# Substitutions in a minibinder against a DUF2262 domain-containing protein

The target was a DUF2262 domain-containing protein from Lachnospiraceae.

Target sequence: MKREELLYICGGKEWHSNDDNICFTGNVYGKEINFDFSGYREEELLSYLGDLLERIINDIERLDKEARGIIKEQHKNEDVDILELSDIIFDKSGCYNMFALGYRVGETQAGELYLLIKFDENLLADSDIVYEVY

Starting binder sequence: RRRRRRRAAPRIVLRTDDFAPISARHPGFRIDAEVVAGLREAGGDLAAIRAVFSRAVNDGYRPSVSLADIRLFLELLMRFYEDHREELLR

The predicted pose of the binder on its target:
């Protein structure tokens, strides 16, 4: 798969890369989504993740609903519909299984809080929520 | 927005439990030697400090904890860092 084809699938325009990371913003599902690929080189991303990314984009509405369901089950008093799906994240270390959907919660004194829902290569969600502040 | 890999931090010095109010409700939300060691290793780098806080939240989380309590824990972690900054950066 070529860079142009991957960007087209993700609705993206500007590819950014350095030694340890590739990222771009894409328009998917009516939203601006930040795509982040930590630890991947461009040739690895284009060779190994292209088909998976296409499957994710094609199924994104279901994945989003499932992720919000997991958040709602564990945070029953929260209005999960106001959480913003903002990120799709890959880390080659496997710390997010195959990939994660990231939801922006809001600012704290320590930084901005995100909730991450991990998925495997079969698009099956892990119920363990990851909490991160940036 | 980049993720940072965590580093091993074998030197542990347990100094204080400034989190007694929240730890009574949520025992996993506390400062332990690993948090202190991570903050010393971060050396004042904000991204590294935030990675330590993120790990502390994930290590202490359980299903009964609200997002409001997670926000409170992060606030107390930041206050702990600020109150002990000189010692941590020594």
């Amino acid at each position: 798969m070529k860079r142009e084809e991957l960007l087209y699938i993700c609705g993206g325009k500007e590819w950014h890369s350095n030694d340890d990371n590739i990222c771009f913003t894409g328009n998917v599902y009516g939203k601006e989504i930040n795509f982040d690929f930590s630890g991947y080189r461009e040739e690895e991303l284009l060779s190994y993740l292209g088909d998976l990314l296409e499957r994710i984009i094609n199924d994104i509405e279901r994945l989003d609903k499932e992720a919000r369901g997991i958040i709602k089950e564990q945070h029953k008093n929260e209005d999960v519909d106001i959480l913003e799906l903002s990120d799709i994240i890959f880390d080659k270390s496997g710390c997010y299984n195959m990939f994660a959907l990231g939801y922006r919660v809001g600012e704290t004194q320590a930084g901005e809080l995100y909730l991450l829902i991990k998925f495997d290569e079969n698009l099956l969600a892990d119920s363990d929520i990851v909490y991160e502040v940036y | 927005r980049r993720r940072r890999r965590r580093r091993a931090a074998p030197r542990i010095v347990l100094r204080t439990d400034d989190f007694a109010p929240i730890s009574a409700r949520h025992p996993g939300f506390r400062i332990d030697a690993e948090v202190v060691a991570g903050l010393r290793e971060a050396g004042g780098d904000l991204a590294a400090i935030r990675a330590v806080f993120s790990r502390a939240v994930n290590d202490g989380y359980r299903p009964s904890v609200s997002l409001a309590d997670i926000r409170l824990f992060l606030e107390l972690l930041m206050r702990f860092y600020e109150d002990h900054r000189e010692e941590l950066l020594r």

All structures and binding effects described here were computed, and none was measured.

## Binder helix 4

The first variant carried I70L in helix 4, where the isoleucine lay against target L113 and Y131. The binder with I70L was predicted to match the starting design, which remained the current lead. Leucine kept Y131 but lost L113. Elsewhere, the backbone of binder L67 gained a hydrogen bond to target E78, while binder E75 reached target T108 and hydrogen-bonded to the backbone of Q109. These gains may have offset the lost packing.

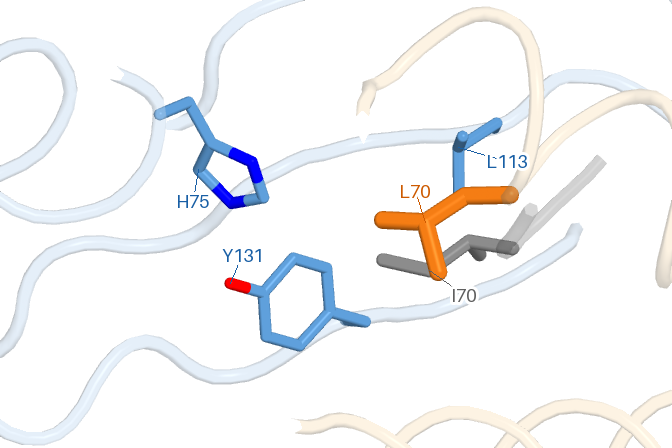
I70L is shown with target H75, L113 and Y131, with the old side chain gray, the new one orange and target residues blue. Here and below, any dashes link polar atoms that lie close in one sampled model; the text goes by what most predictions agree on, which may be fewer bonds.

E75D shortened an acidic side chain in helix 4 that rested on target Q109. For this binder, E75D helped predicted binding, and the variant became the current lead. Aspartate stayed against Q109 and added a hydrogen bond to its backbone, and the backbone of binder L67 again bonded to target E78. The shorter side chain may have suited this target loop, although equivalent bonds had appeared with I70L without a net benefit.

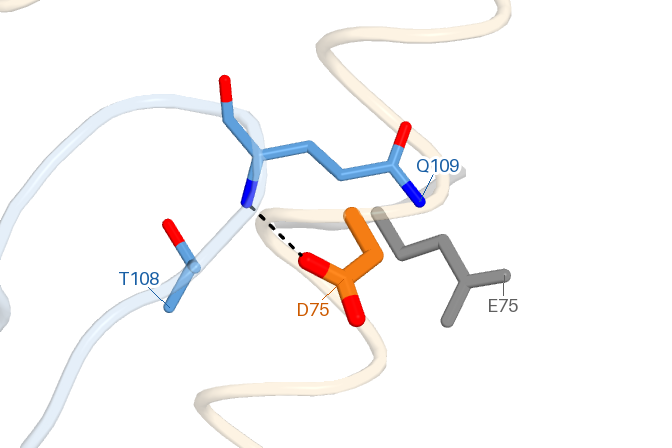
E75D is shown with target T108 and Q109.

## Binder helices 2 and 3 and the loop before helix 4

S54I replaced a helix 3 serine that touched target E132 and hydrogen-bonded to the backbone of V133. In predicted binding, S54I against the current lead gave a large advantage to the lead, so serine stayed. Isoleucine contacted target Y131, E132 and V133 but made no hydrogen bond. Binder R50 also lost its packing against target V133 and Y134, and binder L74 lost target L113. A bulky, branched group with no hydroxyl probably disturbed the close fit along this target strand.

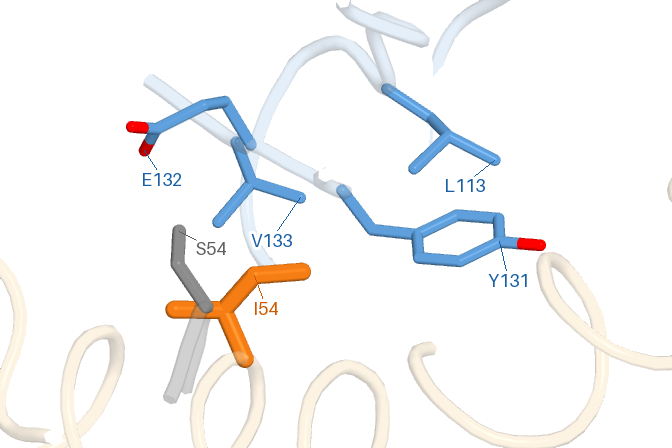
S54I is shown with target L113, Y131, E132 and V133.

P63Q changed a loop proline that had no lasting contact with the target. Applied to this binder, it was predicted to be neutral for binding and was not kept. Glutamine lay against target Q74 and formed a hydrogen bond with it. That bond may only have repaid the cost of displacing water and giving up proline's rigidity.

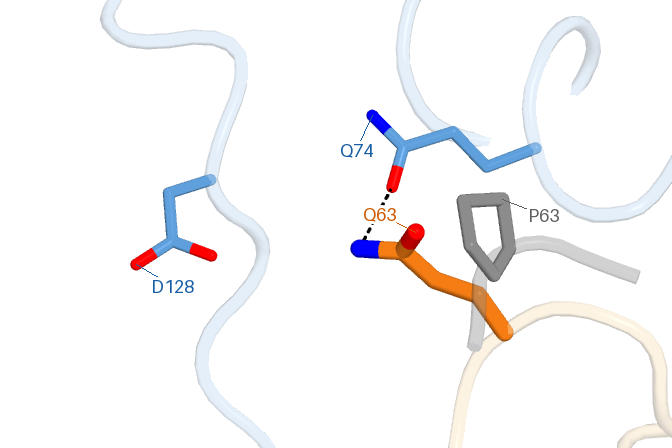
P63Q is shown with target Q74 and D128.

R50F replaced a helix 3 arginine that hydrogen-bonded to the backbone of target A110 and leaned on V133 and Y134. In the R50F variant, the modelled association with the target was far weaker than in the current lead, and the substitution was dropped. The variant could not be placed reliably on the target, so its contacts were unknown. A rigid ring with no hydrogen-bond donor was plausibly a poor partner for the backbone at A110.

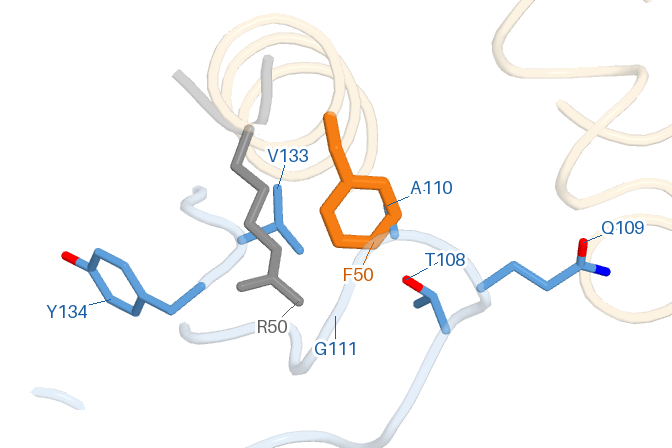
R50F is overlaid on the earlier design's pose, with target T108 to G111, V133 and Y134.

The next variant combined E41R in helix 2 with S64G in the loop. Neither original residue touched the target consistently. The pair left the design a stronger binder in the prediction, and both substitutions joined E75D in the current lead. Neither new residue held a steady contact either, so the contacts did not explain the gain. Glycine might have eased the loop's geometry, or the charge reversal might have suited the acidic target, but neither substitution was tested alone.

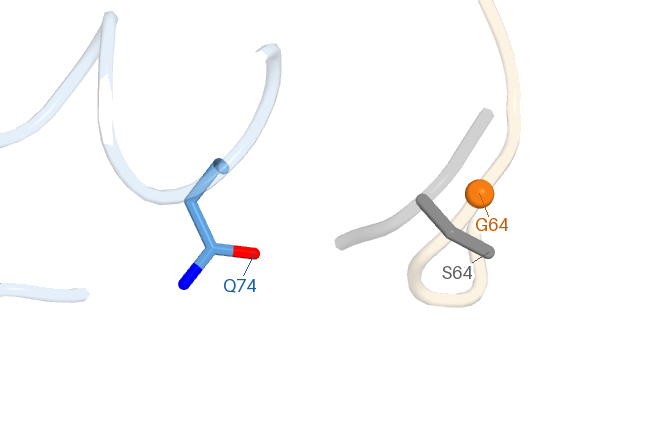
S64G is shown with target Q74.

## Around target Y131 and V133

L74Y enlarged a helix 4 leucine that sat against target T108, L113 and V133. The binder with L74Y matched the current lead in predicted binding, and leucine was retained. Tyrosine kept those neighbours, added target A110 and hydrogen-bonded to the backbone of Y131. The site appeared to have room for a ring, though the cost of burying a hydroxyl may have cancelled the value of the new bond.

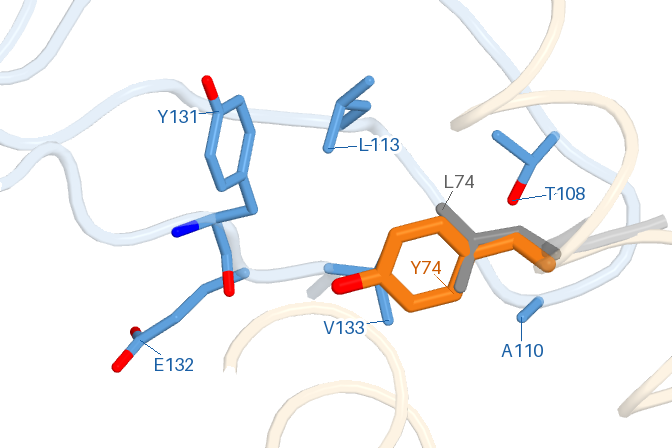
L74Y is shown with target T108, A110, L113 and Y131 to V133.

R50Q exchanged the helix 3 arginine that bridged the backbone of target A110 to V133 and Y134. For this binder, R50Q was computed to be binding-neutral and was not carried forward. Glutamine reproduced both the hydrogen bond and the packing. Taken with R50F, this suggested that the position needed a flexible hydrogen-bond donor more than a positive charge.

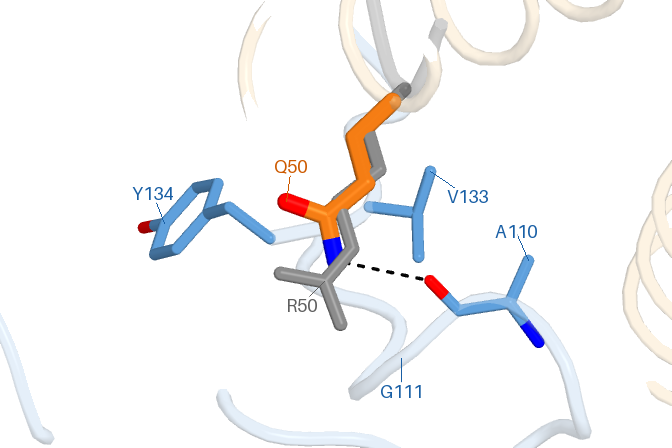
R50Q is shown with target A110, G111, V133 and Y134.

V57R put a long, charged side chain in place of a helix 3 valine that rested on target Y131. Between V57R and the current lead, predicted binding favored the lead by a wide margin, and valine stayed. Arginine still touched Y131, while binder Y61 lost target H75 and binder D75 gained target T108. A compact nonpolar group probably suited the Y131 ring better, and arginine may have crowded the neighbouring binder loop.

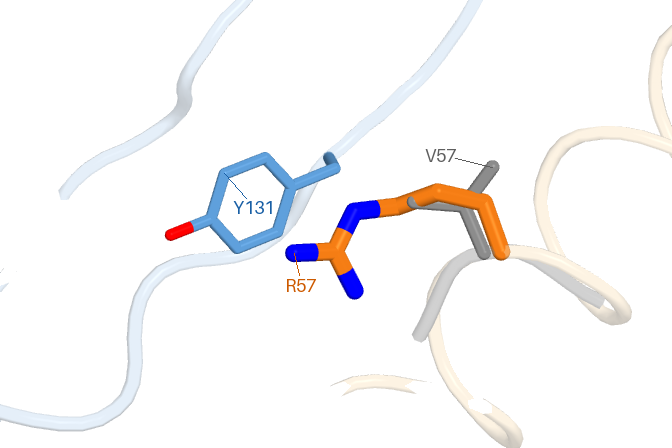
V57R is shown with target Y131.

L46R in helix 3 was then paired with L74Y. Binder L46 had no persistent target contact, whereas L74 touched target T108, L113 and V133. Applied together, the substitutions were predicted to be neutral for binding, and neither was kept. R46 did not engage the target, and Y74 again added target A110 and a hydrogen bond to the Y131 backbone. Since L74Y alone had also tied, the extra positive charge at position 46 seemed to contribute little.

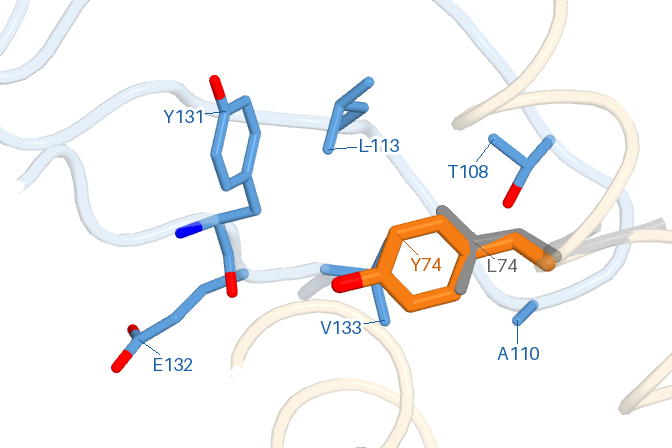
L74Y in the paired variant is shown with target T108, A110, L113 and Y131 to V133.

Y61Q removed an aromatic ring from the binder loop, where it had contacted target H75 and Y131. In the Y61Q variant, the predicted association was about as strong as in the current lead, which stayed unchanged. Glutamine lost H75 but remained against Y131 and hydrogen-bonded to it. The polar contact may have made up for the missing ring.

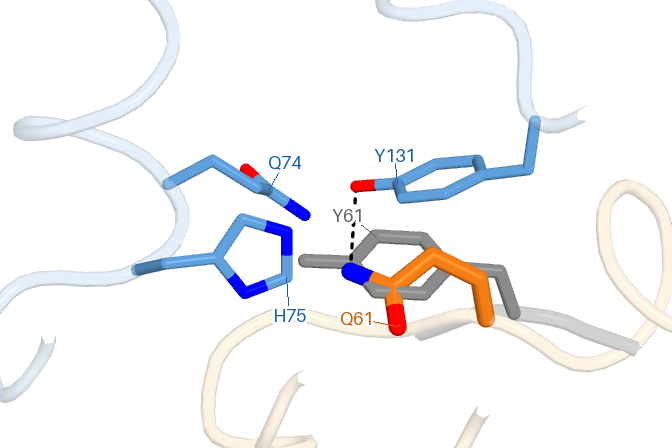
Y61Q is shown with target Q74, H75 and Y131.

## Along binder helix 3

I49V trimmed a helix 3 isoleucine that made no regular contact with the target. It left the design an equally good binder in the prediction and was not adopted. Valine made no steady contact either, and the helix presumably tolerated a slightly smaller nonpolar side chain away from the interface.

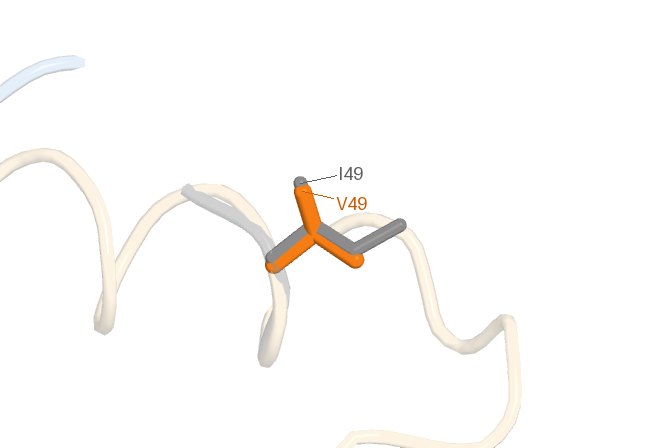
I49V is shown with no target residue near enough to be drawn.

N58D turned an amide into an acid at a helix 3 position that touched target Y131 and hydrogen-bonded to its backbone. The binder with N58D was predicted to underperform the current lead, so asparagine stayed. Aspartate showed the same kinds of contact, which left the loss unexplained by contacts alone. A negative charge may have been costly to shield from water there, or unwelcome near the target's acidic residues.

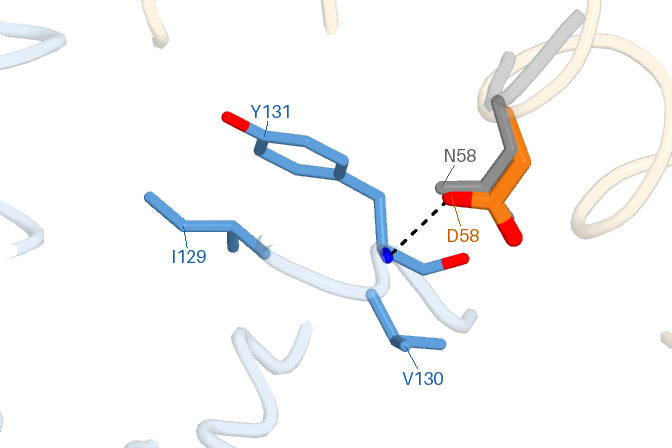
N58D is shown with target I129, V130 and Y131.

## The binder loop and its flanking helices

Y61Q and L74Y were next combined, replacing the loop tyrosine beside target H75 and Y131 and the helix 4 leucine beside target T108, L113 and V133. Against the current lead, predicted binding was a tie, and the pair was set aside. Q61 touched target Y131 and Y74 added target A110, but neither formed the hydrogen bond it had made alone. Binder S54 also lost its packing against target E132. The new side chains may have interfered with each other's approach to Y131, at little apparent cost.

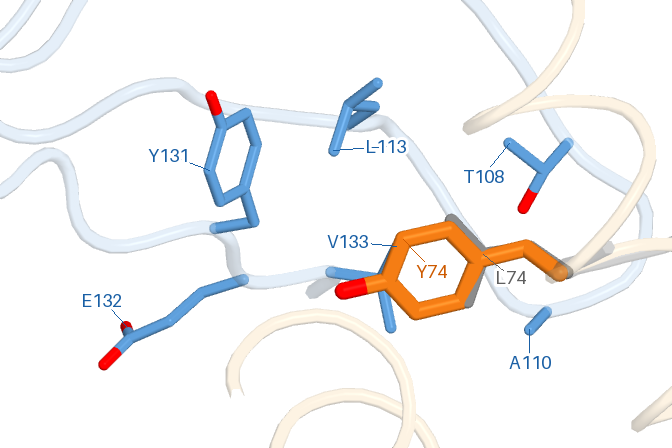
L74Y is shown among target T108, A110, L113 and Y131 to V133.

I70S placed a small polar residue in helix 4, where isoleucine met target L113 and Y131. Applied to this binder, I70S was predicted to be detrimental to binding and was discarded. Serine only grazed L113 and lost Y131, although binder D75 gained target T108. Because leucine had been tolerated earlier, the likely requirement was enough nonpolar bulk to reach Y131.

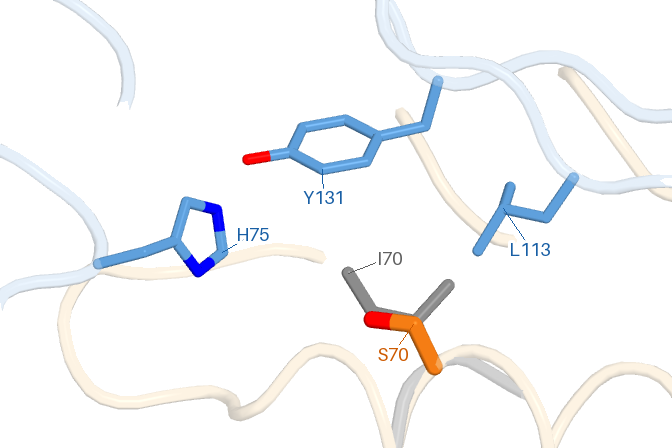
I70S is shown with target H75, L113 and Y131.

S66R lengthened a loop residue that made only glancing contact with target H75 and E78. In the S66R variant, modelled binding was about as strong as in the current lead, and serine was retained. Arginine merely brushed E78. The opposite charges probably stayed too exposed and mobile to form a useful salt bridge.

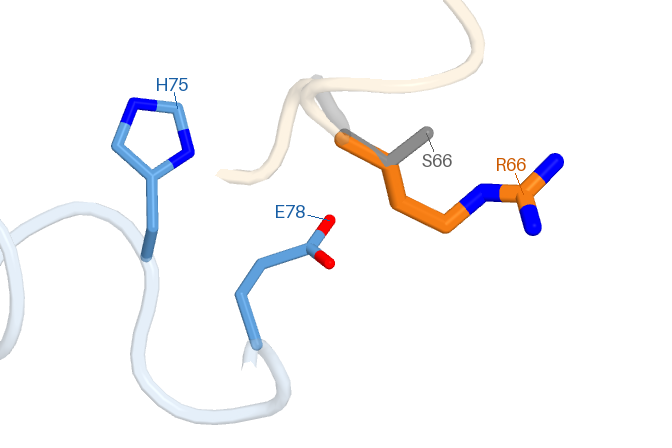
S66R is shown with target H75 and E78.

R50Q was combined with L74Y. Binder R50 had bonded to the backbone of target A110 and touched V133 and Y134, while binder L74 had met target T108, L113 and V133. The pair left the design an equally good binder by prediction, and the current lead stood. Glutamine preserved the arginine's contacts, and tyrosine added target A110 and the hydrogen bond to the Y131 backbone. The two individually neutral substitutions appeared compatible without reinforcing each other.

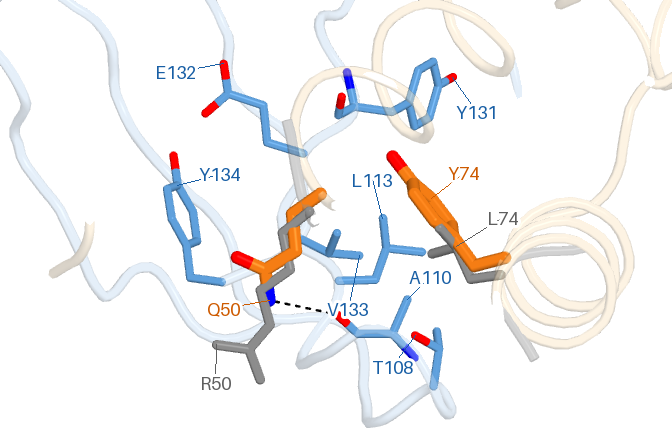
L74Y and R50Q are shown with target T108, A110, L113 and Y131 to Y134.

## The whole interface

The best design overall carried E41R, S64G and E75D, and was predicted to bind far better than the starting design.

Final binder sequence: RRRRRRRAAPRIVLRTDDFAPISARHPGFRIDAEVVAGLRRAGGDLAAIRAVFSRAVNDGYRPGVSLADIRLFLDLLMRFYEDHREELLR

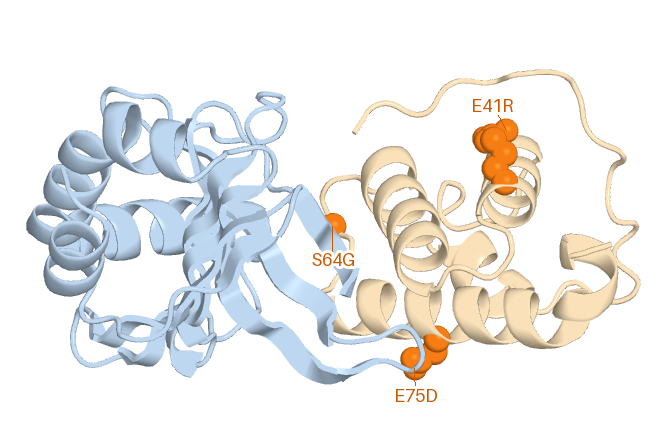
The final complex is shown with the target pale blue, the binder pale orange and the side chains that differ from the start as orange spheres.

The predictions favored a binder whose helix 3 fitted closely along the target strand from Y131 to Y134 and hydrogen-bonded to the target backbone. That meant a flexible donor, arginine or glutamine, at binder position 50 for target A110, a small serine at 54 for target V133, and a neutral asparagine at 58 for target Y131. Nonpolar packing around Y131 was also favored, from a compact valine at binder position 57 and isoleucine or leucine at 70.

On helix 4, the predictions preferred aspartate to glutamate at position 75, beside target Q109, and accepted leucine or tyrosine at 74. Loop position 61 accepted tyrosine or glutamine. Binder R41 and G64 were favored as a pair despite lacking steady target contacts. Binder F53, V65, L67, R71 and M78 also lined the modelled interface but were never varied, so their preferences remained unknown.

The changes to avoid, according to the predictions, were phenylalanine at binder position 50, branched nonpolar bulk at 54, a long charged side chain at 57, an acid at 58 and a small polar residue at 70. Extra hydrogen bonds from positions 61, 63 or 74 brought no predicted gain, so preserving the existing backbone bonds and close packing appeared to matter more than adding contacts at those sites.